# Fitting a minibinder to the sheet of a DUF3168 protein

An arginine projects from a β-sheet of our target, a DUF3168 domain-containing protein from Thalassospira, and side chains from several helices of a 67-residue minibinder gather around it. All structures and binding effects here are inferred by computation, not observed.

Target sequence: MSSLDLQKAIVTLLDGVLSCPVYDDVPDDAQYPYVVVDADLVSNSRALDQYRETVMVYLSIWSDYAGRKEVKQIADTIRTATENTRPAMDSGVCENLRFERVTTSKDVDGTTYTGRVTLRAIIRP

Starting binder: GRYTISREEFDELYEALKGSPFRIMLAEALASGEMTEDQAYDLMQREVNRAPPYRRELRRLRRRRAQ

Modelled complex:
């Protein structure tokens, strides 16, 4: 399944550059900071061609550092690692991965800082 | 427990979370067409079930309705 292979490739890439854990299933005892792969979606109905798909990947950054420094540093590391790259997939080909956008801020609890990162991938399944 | 949110609860959470990074991400993804409303519902439900701040917001909304 190509979306699962893409998720694995992104986790492998980020594990290689981040000093915090990357999860898809957050353990009950997880300690901040960490990054979560929240979802991957085959985006929009506009197909590039019959052989390629656009996949949006949504990540979240979680931090309890008092201020925006940690969440912004993690976001910056993700951006550098994902902007215009081609991570290896077990099956299929990621032709391009890029950093689409990020929002970082104190979250609704008034104490946790989060970032929501959107990546865009073009894959050949 | 596992929470299942209604359409009305999604709408209320969507407004209550205004300004959060999650809400901003959903708004941008919906406006651009990269995400459908059904996909946004699924993400909100996941967040409520895995993130204490969002679970707390749902419980607050439900408590208010019960009164």
């Amino acid at each position: 399944m190509s979306s699962l292979d893409l998720q694995k490739a992104i986790v492998t890439l980020l594990d290689g550059v981040l000093s915090c854990p990357v999860y898809d299933d957050v353990p009950d005892d997880a300690q901040y900071p960490y990054v979560v792969v929240d979802a991957d979606l085959v985006s929009n109905s506009r197909a590039l061609d019959q052989y390629r798909e656009t996949v949006m990947v949504y990540l979240s950054i979680w931090s309890d550092y008092a201020g925006r420094k940690e969440v912004k540093q993690i976001a910056d590391t993700i951006r550098t690692a994902t902007e215009n790259t081609r991570p290896a997939m077990d099956s299929g080909v990621c032709e391009n991965l890029r950093f689409e956008r990020v929002t970082t801020s104190k979250d609704v609890d008034g104490t946790t800082y989060t970032g929501r990162v959107t990546l865009r991938a073009i894959i050949r399944p | 427990g596992r929470y299942t949110i209604s359409r009305e609860e999604f709408d209320e959470l969507y407004e209550a979370l205004k300004g959060s990074p999650f809400r901003i991400m959903l708004a941008e993804a919906l406006a651009s067409g990269e995400m459908t409303e059904d996909q946004a519902y699924d993400l909100m439900q996941r967040e409520v079930n895995r993130a204490p701040p969002y679970r707390r917001e749902l419980r607050r909304l439900r408590r208010r309705r019960a009164q």

That arginine is target R116. The binder's P21, F22 and M25 lie against it, E47 forms a salt bridge with it, and Y54 a hydrogen bond. To one side, binder E28 and E34 pair with target R101; to the other, the binder's fourth helix meets the target's D107–D109 loop.

Residues belong to the binder unless marked as the target's. Each variant is made from, and compared with, the reference, meaning the best design so far.

## 1. L17→M/L43→F/Y54→H

Summary for L17→M/L43→F/Y54→H: a large predicted setback. In helix 1, M17 gives up the leucine's contact with target V108, while F43 in helix 3 gains contact with target D38 and Y58. H54 rests against target W62, without the tyrosine's hydrogen bonds to target D107 and R116. A looser hold on the loop is a plausible cause, though the mutations cannot be separated here.

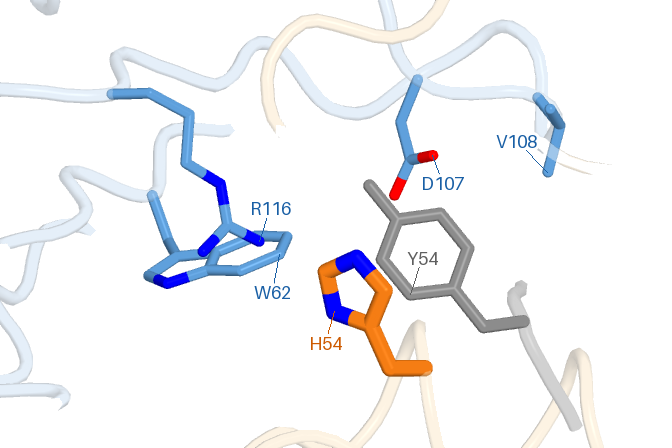
Y54→H near target W62, D107, V108 and R116, with the old side chain gray, the new one orange and target residues blue. These views use one predicted model apiece and draw its polar contacts as dashes; only those that persist from model to model count as bonds in the text.

## 2. A51→S

Owing to A51→S, the modelled complex weakens sharply, and the binder cannot be placed reliably. A51, in the loop before helix 4, only grazes target W62. A hydroxyl may be unwelcome beside that ring, but so light a contact hardly explains the loss.

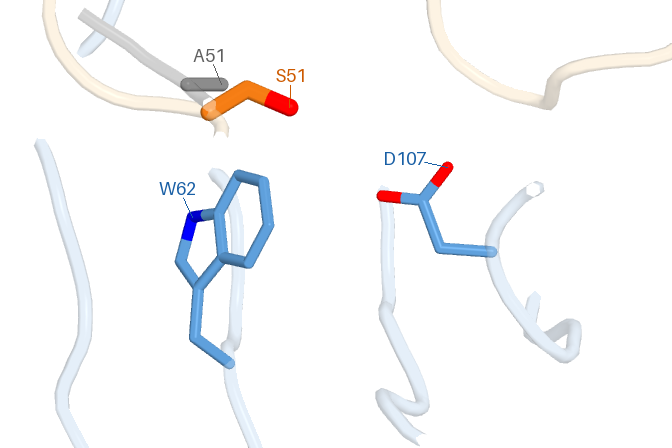
A51→S beside target W62 and D107.

## 3. E28→D/E34→H/R50→N

In the E28→D/E34→H/R50→N variant, predicted recognition of the target is far poorer than in the reference, with no dependable binding mode. All three original residues form salt bridges, the glutamates with target R101 and R50 with target D38. Shortening one acid and replacing the other could leave target R101 poorly paired.

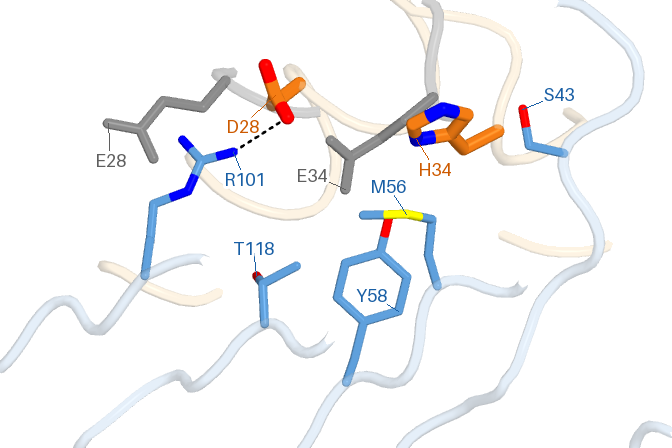
E34→H and E28→D near target M56, Y58 and R101.

## 4. R50→Q

Expected effect on affinity, R50→Q: beneficial. This helix 3 position gives up its salt bridge to target D38, and the glutamine just brushes target D24 and V26. R46, one turn back, takes over the bridge, which suggests that one arginine serves this acid well enough. The variant becomes the reference.

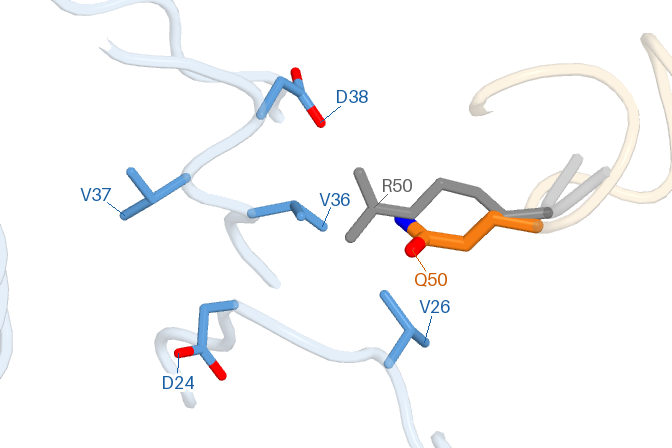
R50→Q near target D24, V26 and D38.

## 5. S20→T

Summary for S20→T: a predicted improvement. The serine, in the loop before helix 2, scarcely reaches target D107 and V108, whereas threonine sits against both. Its extra methyl probably fills a small gap, and the gain comes even though Y54 loses its hydrogen bond to target R116. T20 is carried forward.

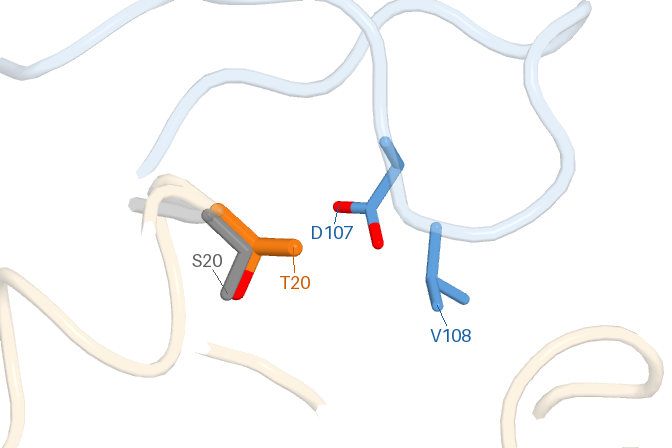
S20→T beside target D107 and V108.

## 6. D42→N

With D42→N, the complex is predicted to hold much as before. Neither residue at this helix 3 position touches the target consistently, so the charge seems to matter little. Q50 loses a hydrogen bond it has been making to the backbone of target V26, at no evident cost. The reference keeps D42.

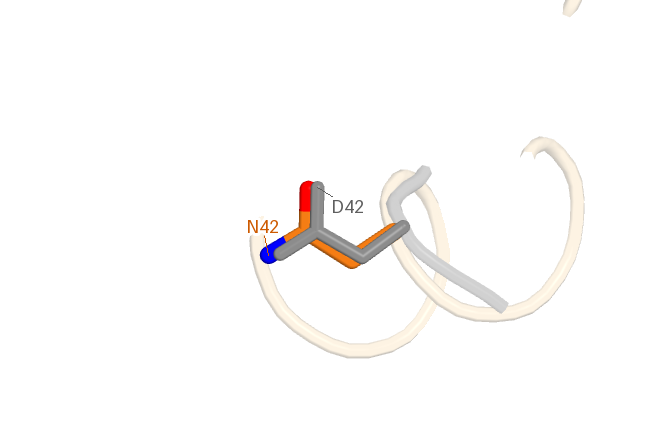
D42→N, with no target residue close enough to draw.

## 7. M25→F/Q39→E/P53→F

In the M25→F/Q39→E/P53→F variant, modelled recognition is much poorer, and the binder's position becomes uncertain. In the reference, M25 lies against target Y58 and R116, Q39 against target L41, and P53 against target D109. A rigid ring might not fit where methionine bends, and the other mutations bring charge beside a leucine and bulk beside the loop. Any could be responsible.

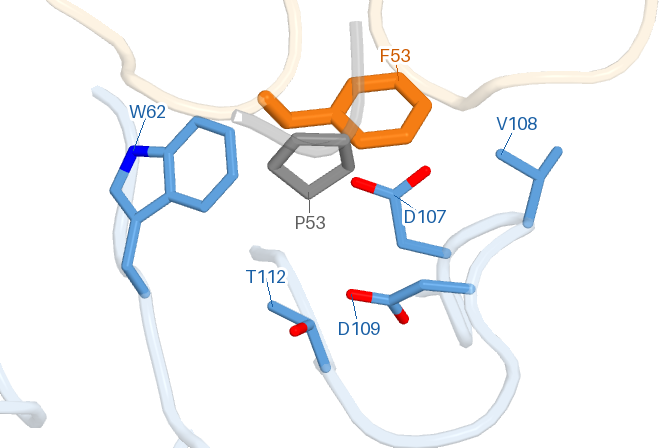
P53→F near target W62, D107, V108 and D109.

## 8. F22→Q/M35→L/R46→K

Expected effect on affinity, F22→Q/M35→L/R46→K: strongly detrimental. No trustworthy arrangement emerges. F22 normally lies along target R116, and M35 touches target L41 and Y58. R46 pairs with target D38 and hydrogen-bonds to the backbone of target D24 and V37, a network that lysine's single amino group might struggle to reproduce.

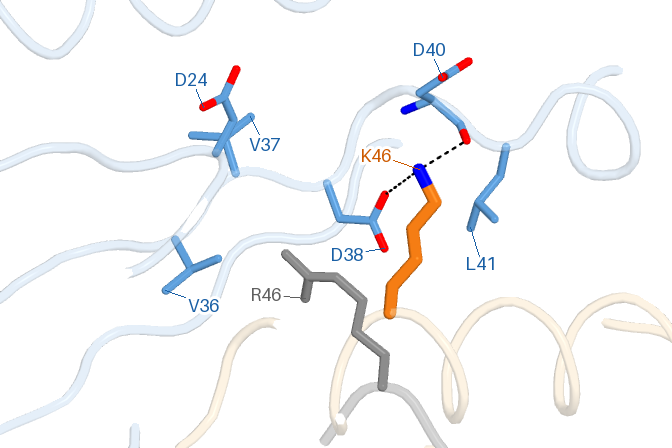
R46→K near target D24, V37 and D38.

## 9. E34→A/Q50→E/P53→Y

Summary for E34→A/Q50→E/P53→Y: a major predicted setback, leaving the docking unresolved. Alanine cannot supply the E34 hydrogen bond to target Y58 or its salt bridge to target R101. Glutamate cannot donate the Q50 hydrogen bond to the target V26 backbone, and position 53 again takes a large ring. Their shares of the loss are unknown.

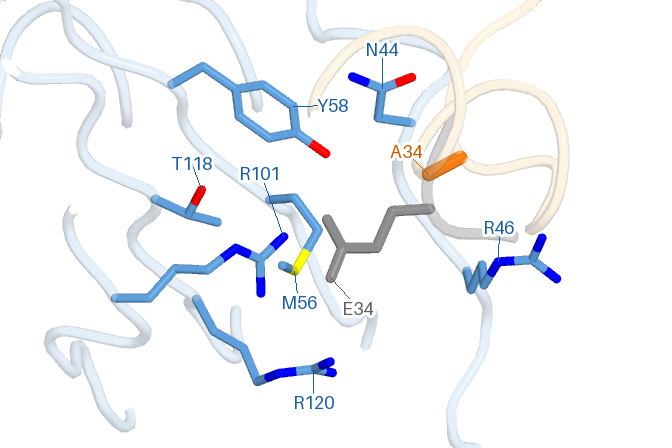
E34→A near target M56, Y58 and R101.

## 10. P21→A/Q39→H/E57→D

Owing to P21→A/Q39→H/E57→D, the computed complex weakens greatly. At the start of helix 2, A21 keeps most of the proline's contacts, and its backbone hydrogen-bonds to target S105. However, H39 leaves target L41, the shorter D57 hardly reaches target V108, and T20 comes away from target D107 and V108. These scattered losses may add up.

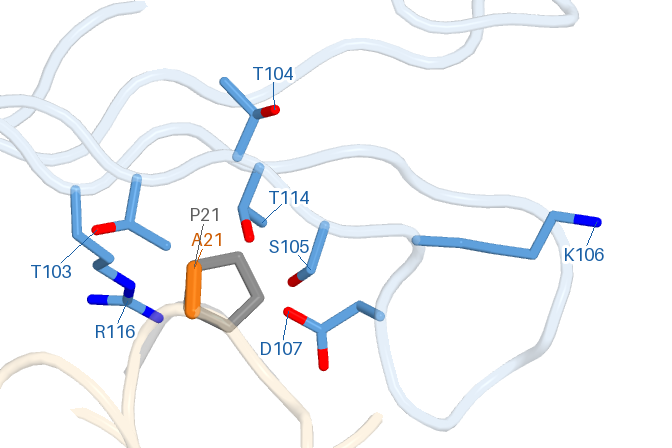
P21→A against target T103, T104, S105 and R116.

## 11. P21→L/Q39→Y/R46→I

In the P21→L/Q39→Y/R46→I variant, predicted recognition falls far below that of the reference, and no pose can be trusted. The compact proline fits against target T103–S105 and R116, where leucine may be too large. Tyrosine adds bulk near target L41, and isoleucine cannot form a salt bridge with target D38. No single cause is isolated.

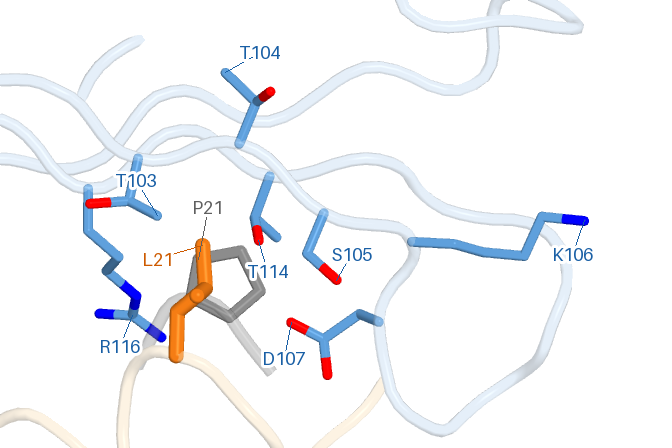
P21→L near target T103, T104, S105 and R116.

## 12. L43→F

Effect on affinity, L43→F: essentially none expected. The leucine touches target D38, and the ring extends that contact to target A39 and Y58. Meanwhile A29 loses touch with target Y58, E28 sits less closely against target R101, and R46 drops its bond to the target V37 backbone. Gains and losses may cancel, and the reference is unchanged.

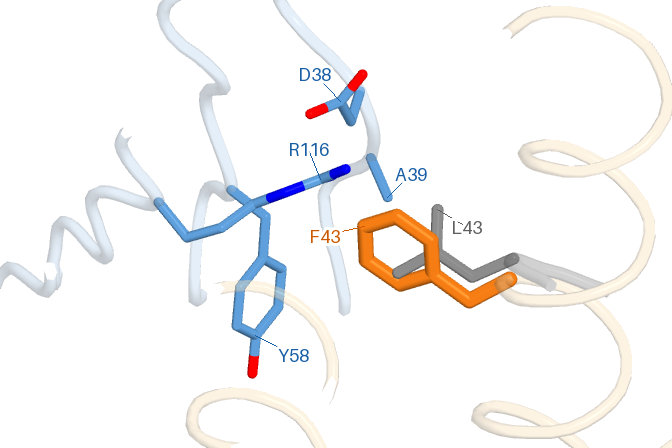
L43→F beside target D38, A39 and Y58.

## 13. F22→Q

Summary for F22→Q: a large predicted setback. Glutamine still touches target R116, and Y54 regains its bond to that arginine, but T20 loses target D107 and P21 loses target T104. A hydrophobic side chain here probably helps seat the start of helix 2. This mutation alone could account for variant 8.

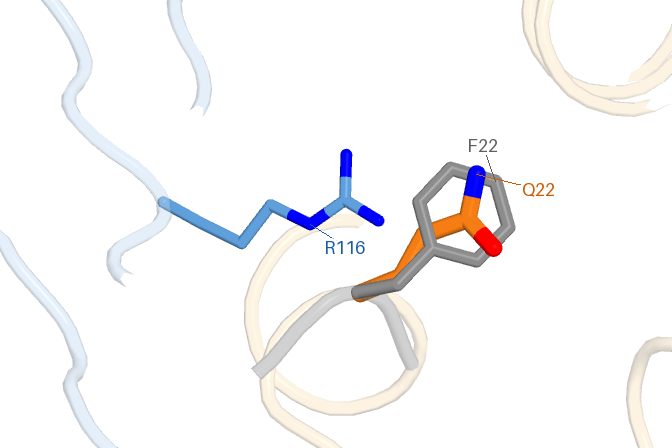
F22→Q beside target R116.

## 14. E28→I/E34→F/R46→N

Owing to E28→I/E34→F/R46→N, the predicted complex weakens severely and has no well-defined geometry. Both acids facing target R101 become hydrophobic, and the arginine facing target D38 becomes short and neutral. Losing charge pairing in both places is a likely explanation, without singling out either.

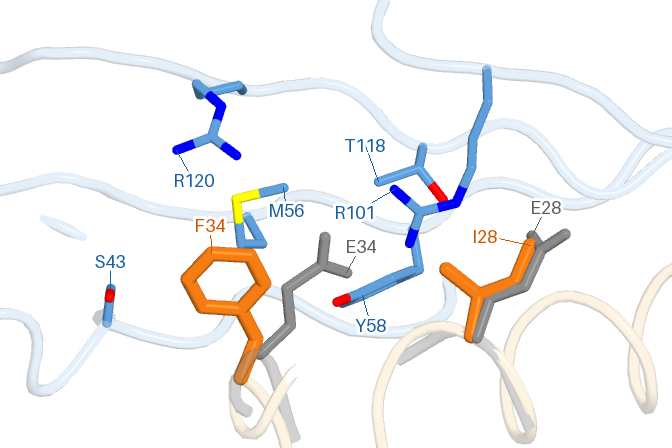
E34→F and E28→I near target M56, Y58 and R101, with the variant laid onto the earlier design's pose.

## 15. Y54→N

In the Y54→N variant, computed recognition is far poorer than in the reference. Like the histidine earlier, asparagine settles against target W62 and abandons target D107 and V108. L17 and T20 also leave that loop, so the tyrosine appears to organize the whole patch. A new salt bridge from R46 to target D24 does not compensate.

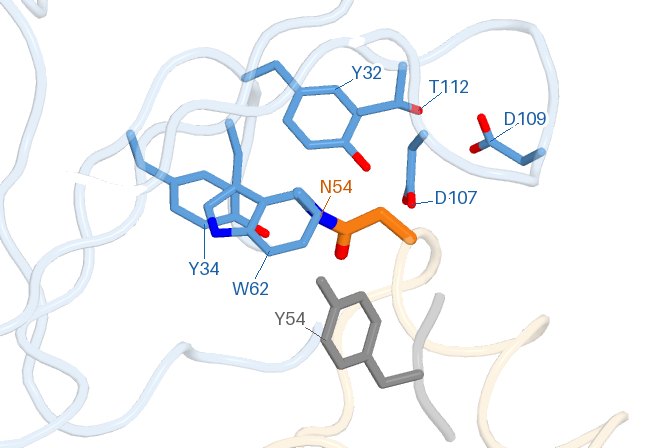
Y54→N near target Y32, W62, D107 and D109, with the old binder laid onto the new pose.

## 16. E9→D/F22→L/L43→F

Expected effect on affinity, E9→D/F22→L/L43→F: beneficial. Position 9, in helix 1, has no lasting target contact either way. L22 keeps a hydrophobic contact with target R116, F43 again reaches target A39 and Y58, and Y54 now also touches target W62. R46 and Q50 lose bonds to the backbone of target V37 and V26, respectively.

L43→F alone was neutral, so the gain presumably needs one of the other mutations or the combination. All three enter the reference.

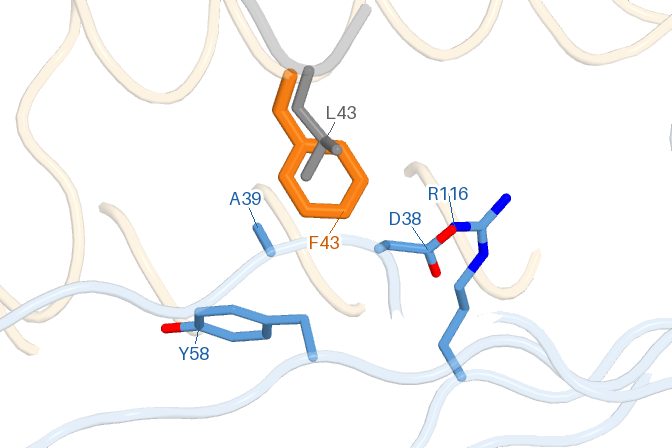
L43→F near target D38, A39, Y58 and R116.

## 17. T20→I

Summary for T20→I: a neutral change in the prediction. Isoleucine meets target D107 and V108 just as threonine does. Both branch at the β-carbon and serine does not, suggesting that shape matters more here than a hydroxyl. T20 stays.

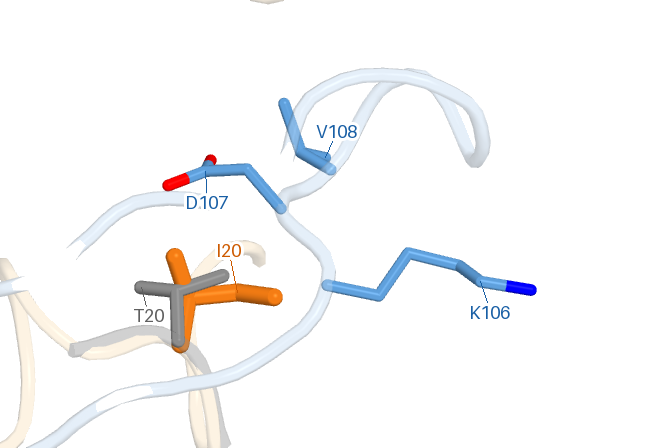
T20→I beside target K106, D107 and V108.

## 18. M35→L

With M35→L, the modelled complex stays about as strong as before. In the loop before helix 3, leucine keeps target Y58 but loses target L41, as does Q39. New polar contacts may make up the difference: Q39 bonds to the target S43 backbone, and R46 pairs with target D40. The reference retains M35.

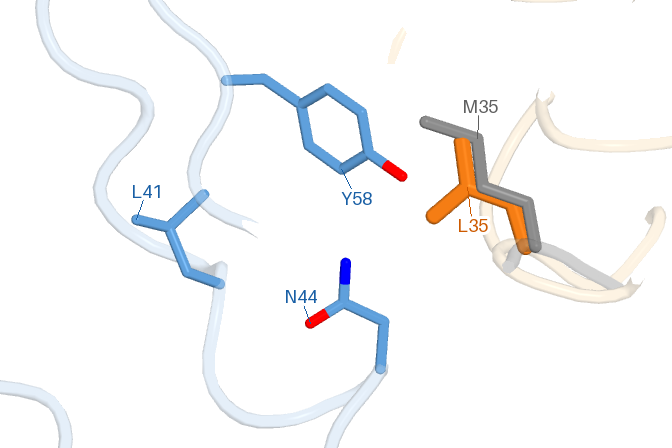
M35→L near target L41, N44 and Y58.

## 19. Y54→F

In the Y54→F variant, predicted recognition is far poorer than in the reference. The ring still contacts target W62, D107 and V108, but the hydrogen bond to target D107 is gone, and T20 slips off that aspartate too. Since only the hydroxyl is removed, its bond is very likely central to holding the loop.

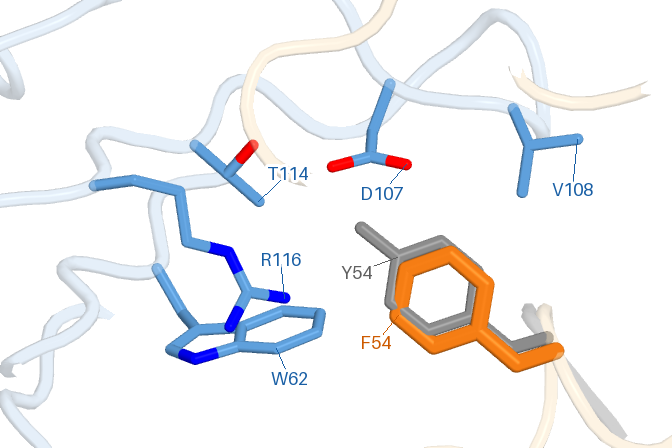
Y54→F near target W62, D107, V108 and R116.

## What the predictions favor

The best design is variant 16, carrying E9→D/S20→T/F22→L/L43→F/R50→Q. It is predicted to bind far better than the starting design, and its interface is modelled with confidence.

Final binder: GRYTISREDFDELYEALKGTPLRIMLAEALASGEMTEDQAYDFMQREVNQAPPYRRELRRLRRRRAQ

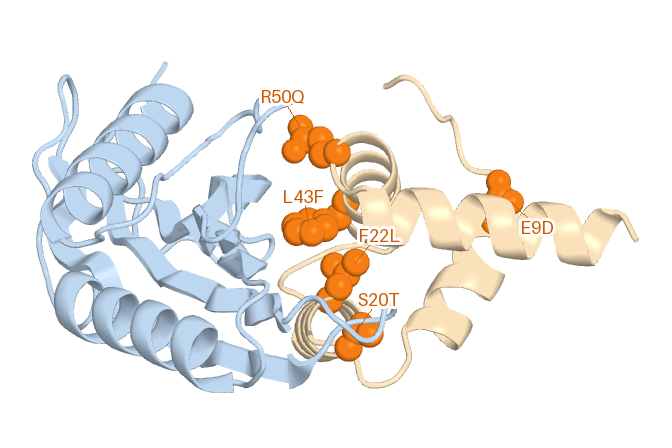
The final complex, with the target pale blue, the binder pale orange and the side chains that differ from the start as orange spheres.

At the target's D107–V108 loop, the predictions favor tyrosine at binder position 54, supplying both a ring and a hydrogen bond, and a β-branched residue at 20. L17 and E57 complete the contact with target V108. Around target R116, they favor leucine or phenylalanine at 22, alongside P21, M25 and the E47 salt bridge. Near target Y58, either methionine or leucine serves at 35, and either leucine or phenylalanine at 43.

The predictions also support keeping E28 and E34 opposite target R101, and R46 near target D38 with glutamine in place of arginine at 50. The evidence for those three charged residues, and for P21, M25 and P53, is less direct, because they change only in combinations. The clearest things to avoid are glutamine at 22, serine at 51, and phenylalanine or a short polar side chain in place of Y54.